Researcher: The target is the serine/threonine-protein kinase bsk2 from pea, with this sequence: MLSPLGKGGYNNEEGAENEFSFQEWTQQVQNILNTKKFGDIAFRDKDFKNTIEYYSKSVVMMSVPSATVFARRAFSYLMSEQAELALRDAMQVQVCIPDWPTSFYLQALALSKLRMETDAQDMLNDFAASRSTSIA

The starting design is a nanobody, numbered sequentially along its chain: QVQLVETGGGLVQPGGSLKLSCAASGSTKNMVVVGWYRQAPGKQRELVATMVTYGVVHSEDSVKGRFTISRDNAKNTVYLQMNSLKPEDTAVYYCNALALGGRPSDYWGQGTQVTVSS

Predicted starting complex, target first:
């Protein structure tokens, strides 16, 4: 009954037999939009502690979280001295958008904060090499 | 694929000790960050301790000085030595590994129950 409904906003015309389900759907959509909105505001304001809190709720509520949410939470983890959690989110960015350079830069920065400079450089080198092979 | 299997959980009295083991198998070459998380009933999963290839160790304040993460690369095994256990340490403990690559992966074990009863 509580289906994840992440895109298109709302569907208010399921008929009478789905009235309770429609109300629950509408409430879930509103909660998702508000939670993400508060995360976006916190990120703009450089309130990284609250950014992490709101985006963590948003990820749980969404069936398909956006690469931007993961990228901004990763950056917020880096600013909060939680580089290992930042690395995990930065890897999710790569899963969402495999060729987006932001994911590789966030991974490299997280690895560097973990004092894994060789792995950080290898990450950037592997990204550069993959771009070269696709040209060939 | 990497598979993580935790062992060593159980029932222990306050002040006691346990050593958890996490055996890793499969394609373990690119596992650069390993760690332990825990989840008590009704709570969010939380980081307990983590380490990287070069021995950097990070522990949550509540377990600092009591829990020690270590790694035996020859056996592909990660350990969590838990001393001076408290009832608040009761949780399911999960092993975690991050593997870098063209398709990065975040691997989790099934978890092992640790119960500290007063």
């Amino acid at each position: 009954m509580l289906s994840p409904l992440g895109k298109g906003g709302y569907n208010n015309e399921e008929g009478a037999e789905n009235e309770f389900s429609f109300q629950e759907w509408t409430q879930q959509v509103q909660n998702i939009l508000n939670t993400k909105k508060f995360g976006d505001i916190a990120f703009r304001d450089k309130d990284f502690k609250n950014t992490i809190e709101y985006y963590s709720k948003s990820v749980v509520m969404m069936s398909v979280p956006s690469a931007t949410v993961f990228a901004r939470r990763a950056f917020s983890y880096l600013m909060s001295e939680q580089a290992e959690l930042a690395l995990r989110d930065a890897m999710q960015v790569q899963v969402c958008i495999p060729d987006w350079p932001t994911s590789f830069y966030l991974q490299a920065l997280a690895l560097s904060k973990l004092r894994m400079e060789t792995d950080a450089q290898d990450m950037l080198n592997d990204f550069a090499a993959s771009r070269s092979t696709s040209i060939a | 694929q990497v598979q993580l299997v935790e062992t060593g959980g159980g029932l222990v009295q306050p002040g006691g000790s346990l050593k958890l083991s996490c055996a890793a198998s499969g394609s373990t070459k690119n596992m650069v960050v390993v760690g332990w998380y825990r989840q008590a009933p009704g709570k969010q999963r939380e980081l307990v301790a983590t380490m990287v290839t070069y021995g950097v160790v990070h522990s949550e304040d509540s377990v600092k000085g009591r829990f020690t993460i270590s790694r035996d690369n020859a056996k592909n095994t990660v350990y969590l030595q838990m001393n001076s256990l408290k009832p608040e340490d009761t949780a399911v403990y999960y092993c975690n590994a991050l593997a870098l690559g063209g398709r990065p992966s975040d691997y989790w074990g099934q978890g092992t129950q640790v119960t500290v009863s007063s």

How does it sit?

Modeller: Mostly against helices. The nanobody's Val33 and Tyr37 rest on the target's Leu87 and Arg88, and its CDR2 covers Leu114 and the loop residue Met116. In CDR3, Leu98 and Leu100 share the target's Met91, while the backbones of Gly101 and Gly102 hydrogen-bond to Gln94. All structures and binding effects here come from computation, not measurement.

Researcher: Take Val32 to Ile in CDR1 and Ala99 to Ser in CDR3. The valine only grazes the target's Leu111 and Met116, and the alanine Met91. How would binding shift?

Modeller: It would probably not shift. Ile32 brushes Leu87 and Met116, and Ser99 brushes Met91, so both seem too peripheral to matter. The starting design remains the template, the best so far, on which replacements are made.

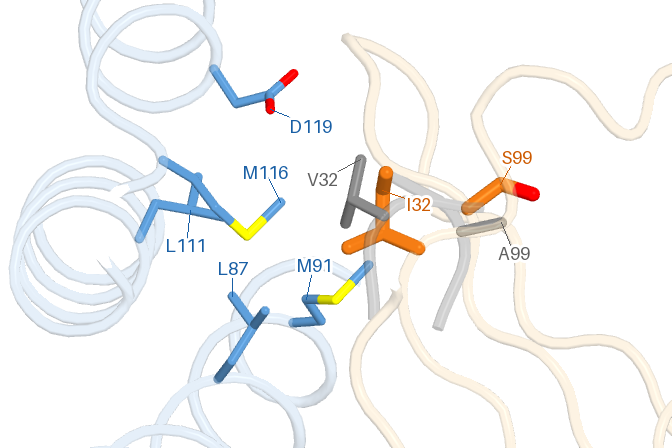
Val32 to Ile and Ala99 to Ser near the target's Leu87, Met91 and Met116, with old side chains gray, new ones orange and target residues blue. Throughout, dashed lines are the polar contacts of just the one model drawn; the text follows the consensus of the predictions, so the two can differ.

Researcher: Are Val52 to Pro, Thr53 to Leu and Ser105 to Lys an improvement? Only Val52 has steady contacts, with the target's Leu114 and Met116.

Modeller: No, a large predicted regression, with no reliable pose. Proline may distort CDR2 at a hydrophobic contact, though the other replacements could contribute.

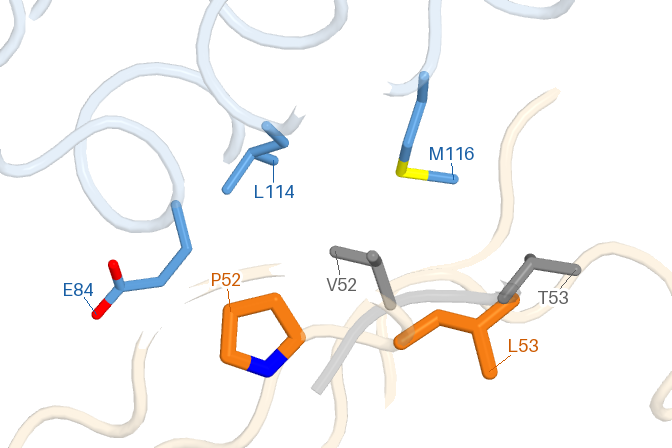
Val52 to Pro and Thr53 to Leu beside the target's Glu84, Leu114 and Met116.

Researcher: Would Val52 to Tyr, at that same contact, and His58 to Arg make a weaker binder? His58, also in CDR2, hardly reaches the target's Glu84.

Modeller: Yes, much weaker in prediction, and again the placement is uncertain. Both designs that replace Val52 lose the pose, hinting that a compact aliphatic side chain fits there.

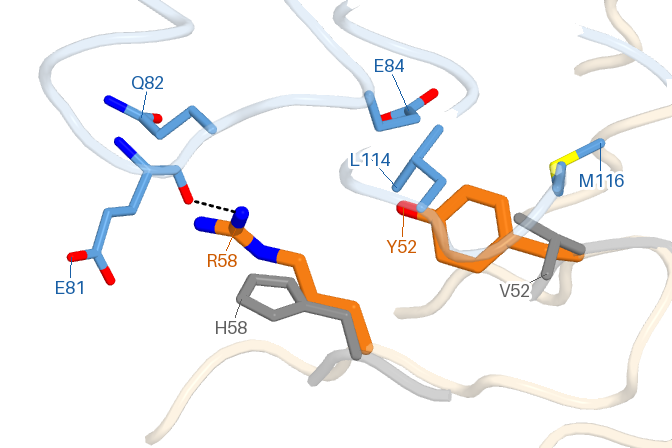
Val52 to Tyr and His58 to Arg near the target's Glu84, Leu114 and Met116.

Researcher: Tyr54 in CDR2 lies against the target's Met116, and Pro104 in CDR3 against Gln94. How do Tyr54 to Asn and Pro104 to Ser affect the bound state?

Modeller: It is predicted to be stabilised, and this becomes the template. Asn54 hydrogen-bonds to the backbone of Leu114 and Ser104 to Gln94, each keeping the old packing. The binder's Val32 also settles on Met91, and Leu100 on Asp119. Adding polar bonds without losing packing probably helps, though the credit cannot be divided.

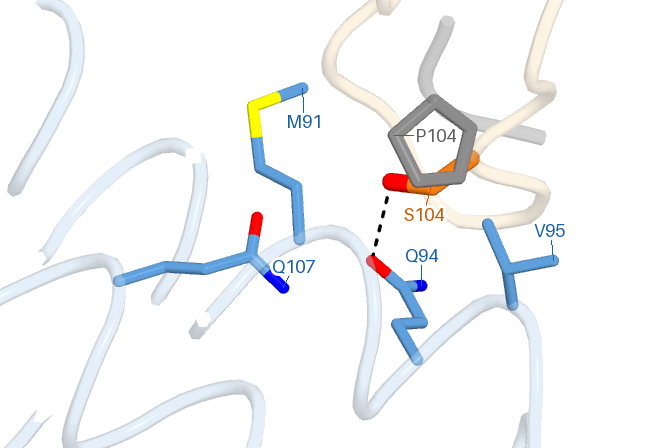
Pro104 to Ser beside the target's Met91, Gln94 and Val95.

Researcher: Do His58 to Ile, Leu100 to Phe and Gly101 to Leu make a better binder? In the template, His58 rests on the target's Leu85, Leu100 on Met91, Leu111 and Asp119, and Gly101 bonds to Gln94.

Modeller: No, a far worse one, as modelled. Ile58 adds contact with Glu84, but Phe100 moves to Met123 and Asp126, and the backbone bonds from 101 and 102 to Gln94 disappear. The bulkier residues probably displace the CDR3 tip.

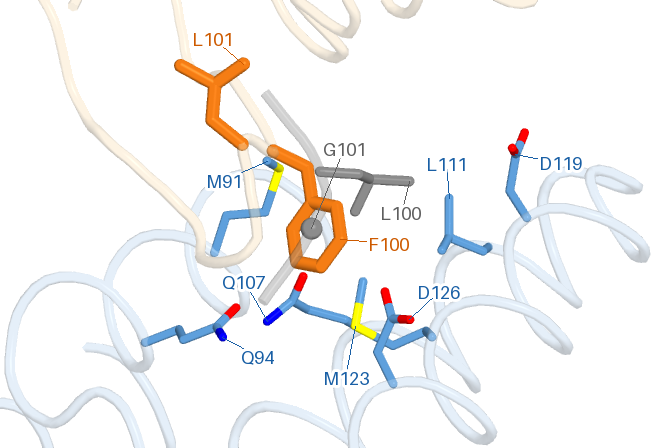
Leu100 to Phe and Gly101 to Leu among the target's Met91, Gln94, Met123 and Asp126.

Researcher: What is the impact of Asn54 to Gly and Ser104 to Leu, where the side chains bond to the target's Leu114 backbone and Gln94 respectively?

Modeller: Negative, most likely. Leu104 packs against Leu87, Met91 and Gln107, and the binder's Arg103 gains a salt bridge with the target's Asp99. But Gly54 has no lasting contact, and Val32, Val33 and Val52 each lose hydrophobic packing, which may outweigh the gains.

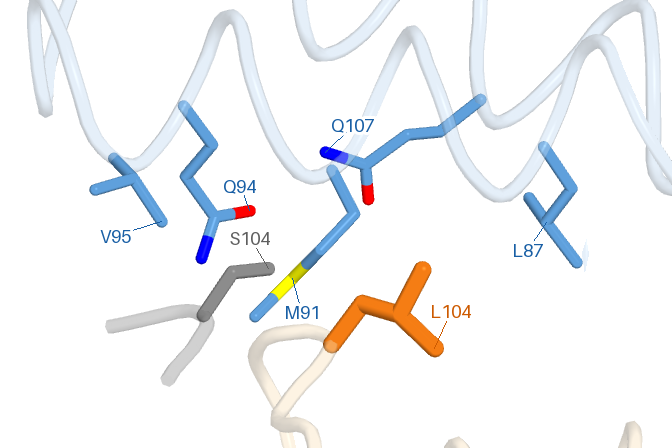
Ser104 to Leu near the target's Leu87, Met91, Gln94 and Gln107.

Researcher: How would binding shift with Asn54 to Leu and Gly102 to Ser? Asn54 holds the target's Leu114 and Met116, and Gly102 bonds to Gln94.

Modeller: Probably hardly at all, so the template stays. Leu54 gives up the hydrogen bond but still covers Met116, which Val32 now joins, and Ser102 keeps the backbone bond. Hydrophobic packing may make up for the missing bond.

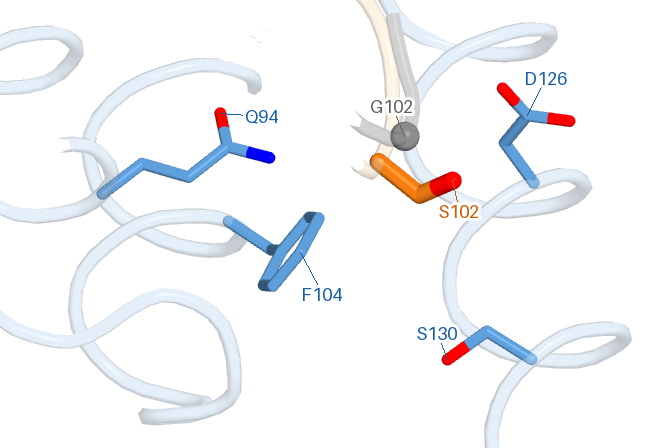
Gly102 to Ser near the target's Gln94 and Asp126.

Researcher: Are Thr50 to Gln and Leu100 to Val an improvement? Thr50 in CDR2 skims the target's Leu85 and Arg88, while Leu100 spans Met91, Leu111 and Asp119.

Modeller: No, a predicted regression, although Gln50 bonds to Arg88 and the Glu84 backbone. Val100 contacts Met91 and Met123 but misses Leu111 and Asp119, so it may be too short.

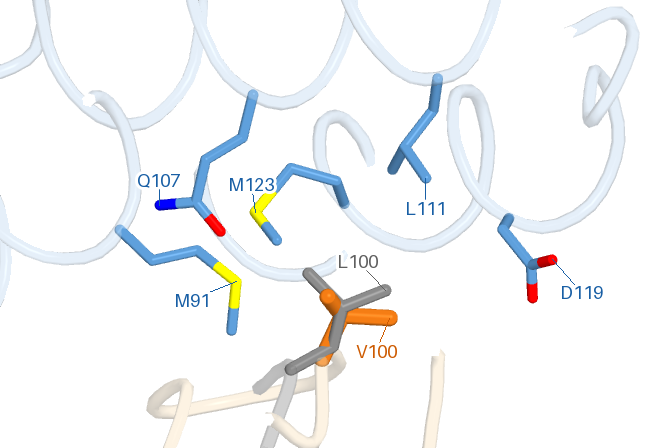
Leu100 to Val among the target's Met91, Leu111, Asp119 and Met123.

Researcher: Would Thr50 to Asp and Ala99 to Trp weaken binding? Both old residues make only glancing contact, Thr50 with the target's Leu85 and Arg88, Ala99 with Met91.

Modeller: Yes, greatly, by prediction. Asp50 forms a salt bridge with Arg88 but sits near the like-charged Glu84, and Trp99 gains no packing. The binder's Val32, Val33 and Val52 each lose a contact. Repulsion or bulk could be responsible.

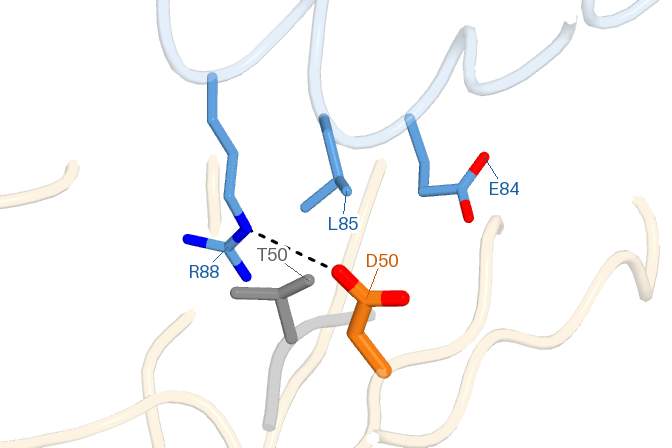
Thr50 to Asp beside the target's Glu84, Leu85 and Arg88.

Researcher: How do His58 to Thr and Gly101 to His affect the bound state? His58 lies on the target's Leu85, and Gly101 bonds to Gln94.

Modeller: It is strongly destabilised in the model. Thr58 bonds to Glu84 instead, His101 finds no steady partner, and packing by Val32, Val33 and Val56 is partly lost. The loop may need glycine's flexibility to reach Gln94.

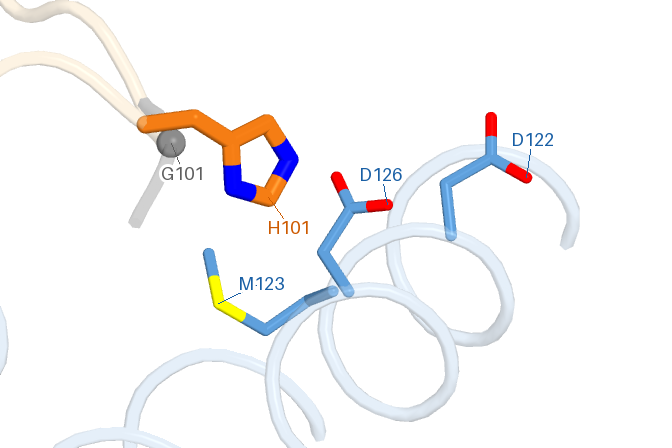
Gly101 to His near the target's Asp122, Met123 and Asp126.

Researcher: Do Val32 to Leu and Asn54 to Phe make a better binder? Val32 touches the target's Met91, and Asn54 its Leu114 and Met116.

Modeller: No, it is expected to be far worse. Leu32 shifts to Leu87 and Met116, Phe54 has no stable contact, and Leu100 loses Leu111. Since the earlier Tyr54 did pack on Met116, ring size alone is no explanation; Leu32 may compete for that surface.

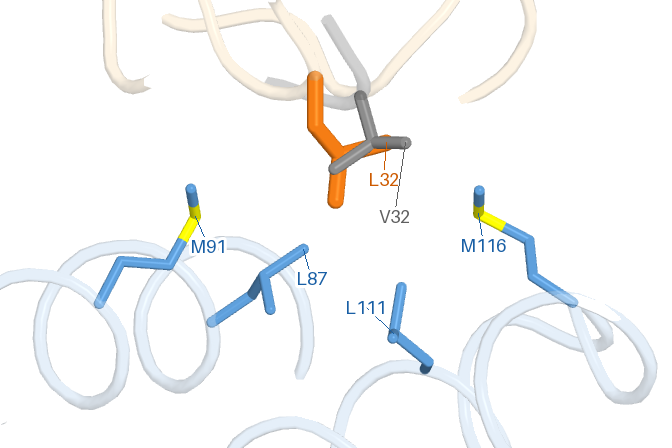
Val32 to Leu among the target's Leu87, Met91, Leu111 and Met116.

Researcher: What is the impact of Thr50 to Gly, Leu100 to Ile and Gly102 to Asp? Thr50 is marginal, Leu100 sits in the target's Met91 and Leu111 patch, and Gly102 bonds to Gln94.

Modeller: Very negative, most likely. No dependable pose emerges, so contacts cannot explain it. Isoleucine branches near the backbone, like the valine tried there, which might suit that patch poorly.

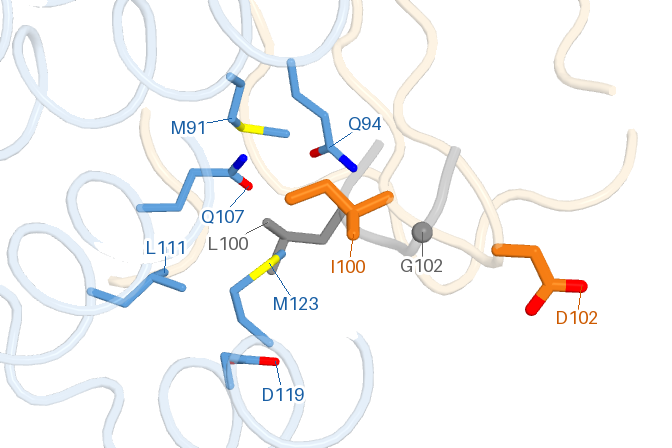
Leu100 to Ile and Gly102 to Asp, laid onto the template's pose near the target's Met91, Gln94 and Leu111.

Researcher: How would binding shift with Val33 to Glu and His58 to Asp? Val33 in CDR1 rests on the target's Leu87 and Arg88, and His58 on Leu85.

Modeller: It would likely weaken. Both acids form salt bridges with Arg88, but the pose shifts, Val52 leaves Glu84 and Met116, and Asn54 loses its bond. Pairing with the arginine seems to pull CDR2 out of place.

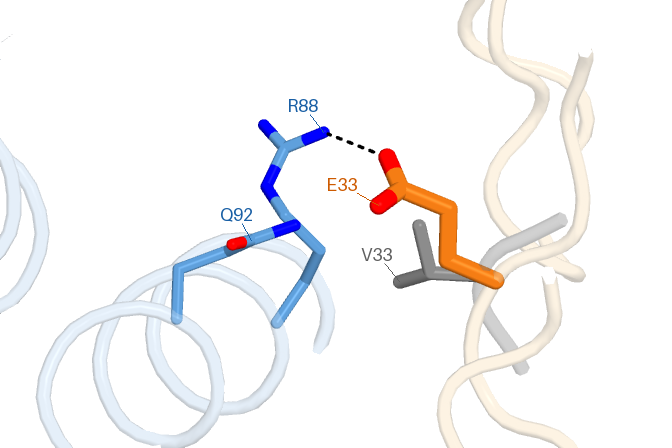
Val33 to Glu near the target's Arg88 and Gln92, with the old binder laid onto the new pose.

Researcher: Are Asn54 to Leu and Gly101 to His an improvement together? The old residues bond to the target's Leu114 and Gln94 respectively.

Modeller: No, a predicted regression. Leu54 keeps Met116, while His101 abandons Gln94 to pack on Asp122 and Met123 and bond to Asp126. Leu54 was tolerated alongside Ser102, so losing the glycine is the likelier cause.

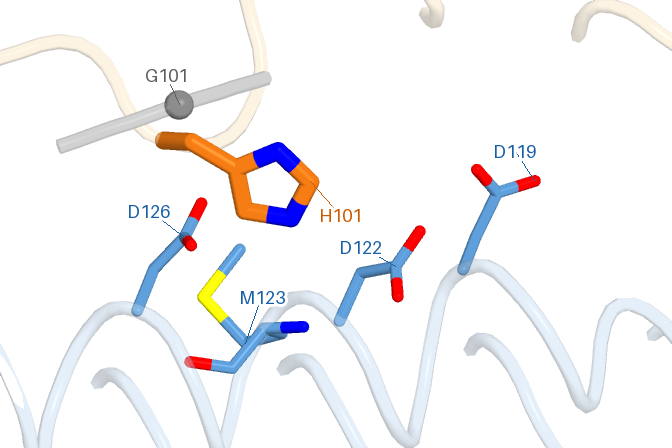
Gly101 to His beside the target's Asp122, Met123 and Asp126.

Researcher: Would Thr50 to Ile and Gly102 to Trp give a weaker binder? Thr50 sits loosely by the target's Leu85 and Arg88, and Gly102 bonds to Gln94.

Modeller: Yes, weaker as computed, and in a different pose. Ile50 lands on Met91, and Trp102 just brushes Val60, Met61 and Met62. The original arrangement may not accommodate one or both.

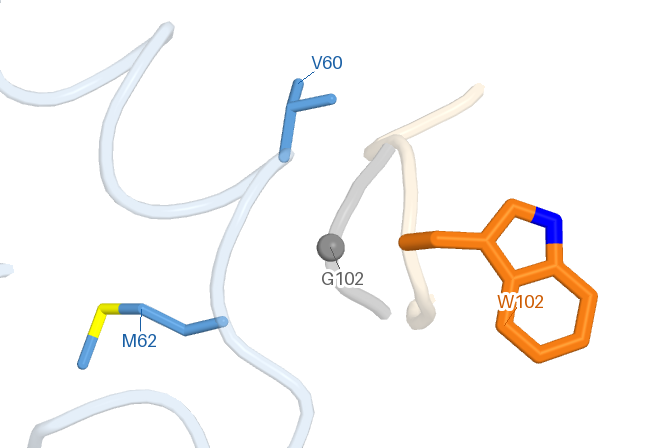
Gly102 to Trp near the target's Val60 and Met62, with the old binder laid onto the new pose.

Researcher: How do Val34 to Ser and Leu100 to Met affect the bound state? Val34 in CDR1 has no regular contact, and Leu100 meets the target's Met91, Leu111 and Asp119.

Modeller: The prediction is stabilisation, making this the template. The Ser34 backbone bonds to Arg88, and Met100 lies across Leu111, Asp119 and Met123. A long, flexible, unbranched chain plausibly fits better than Phe, Val or Ile, though Ser34 may share the credit.

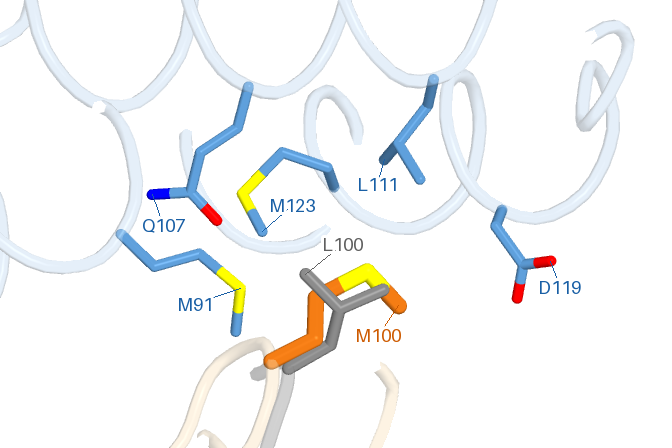
Leu100 to Met among the target's Leu111, Asp119 and Met123.

Researcher: Do Thr50 to Val, Ala99 to Thr and Gly102 to Arg make a better binder? In this template Thr50 bonds to the target's Arg88, while Ala99 grazes Met91 and Gly102 grazes Gln94.

Modeller: Yes, by prediction, and all three are kept. Val50 packs on Leu85, Thr99 stays marginal, and Arg102 restores the backbone bond to Gln94 while lying against Asp126. Several contacts with Arg88 go, including Ser34's bond. Valine's compact hydrophobic shape and arginine's positive charge near an acid may compensate.

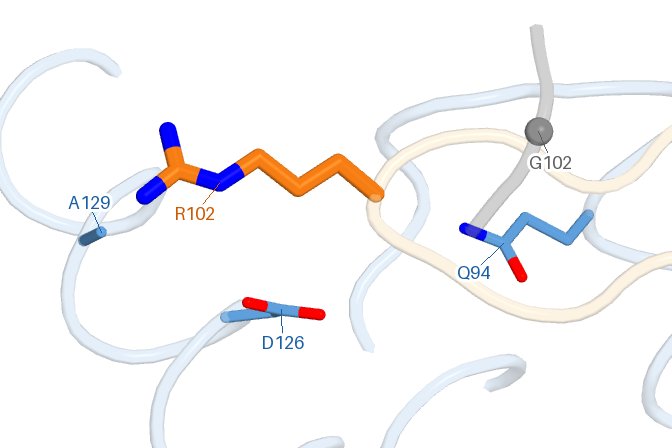
Gly102 to Arg near the target's Gln94, Asp126 and Ala129, with the old binder laid onto the new pose.

Researcher: Which design is best overall?

Modeller: That one, predicted to bind far better than the start, with a confidently modelled interface. It carries Ser34, Val50, Asn54, Thr99, Met100, Arg102 and Ser104: QVQLVETGGGLVQPGGSLKLSCAASGSTKNMVVSGWYRQAPGKQRELVAVMVTNGVVHSEDSVKGRFTISRDNAKNTVYLQMNSLKPEDTAVYYCNALTMGRRSSDYWGQGTQVTVSS

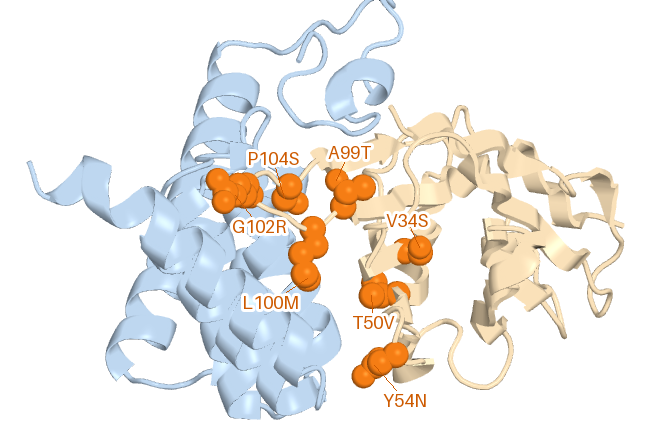
The final complex, with the target pale blue, the binder pale orange and side chains that differ from the start as orange spheres.

Researcher: What does this target want from a binder?

Modeller: The predictions favor hydrophobic cover of the target's Leu85, Leu87, Met91, Leu111, Leu114 and Met116. On the binder, that means compact valines at 33, 50 and 52, Leu98, and a flexible Met100, with His58 retained against Glu84 and Leu85. They also favor polar anchors: Asn54 to the Leu114 backbone, though leucine is tolerated there, and the backbones of Gly101 and Arg102 to Gln94, with a small Ser104 alongside.

They disfavor replacing Val52 or Gly101, aromatic or beta-branched residues at 100, and acids facing Arg88, whose salt bridges come with lost packing. Every design combines replacements, so these single-position preferences remain inferences.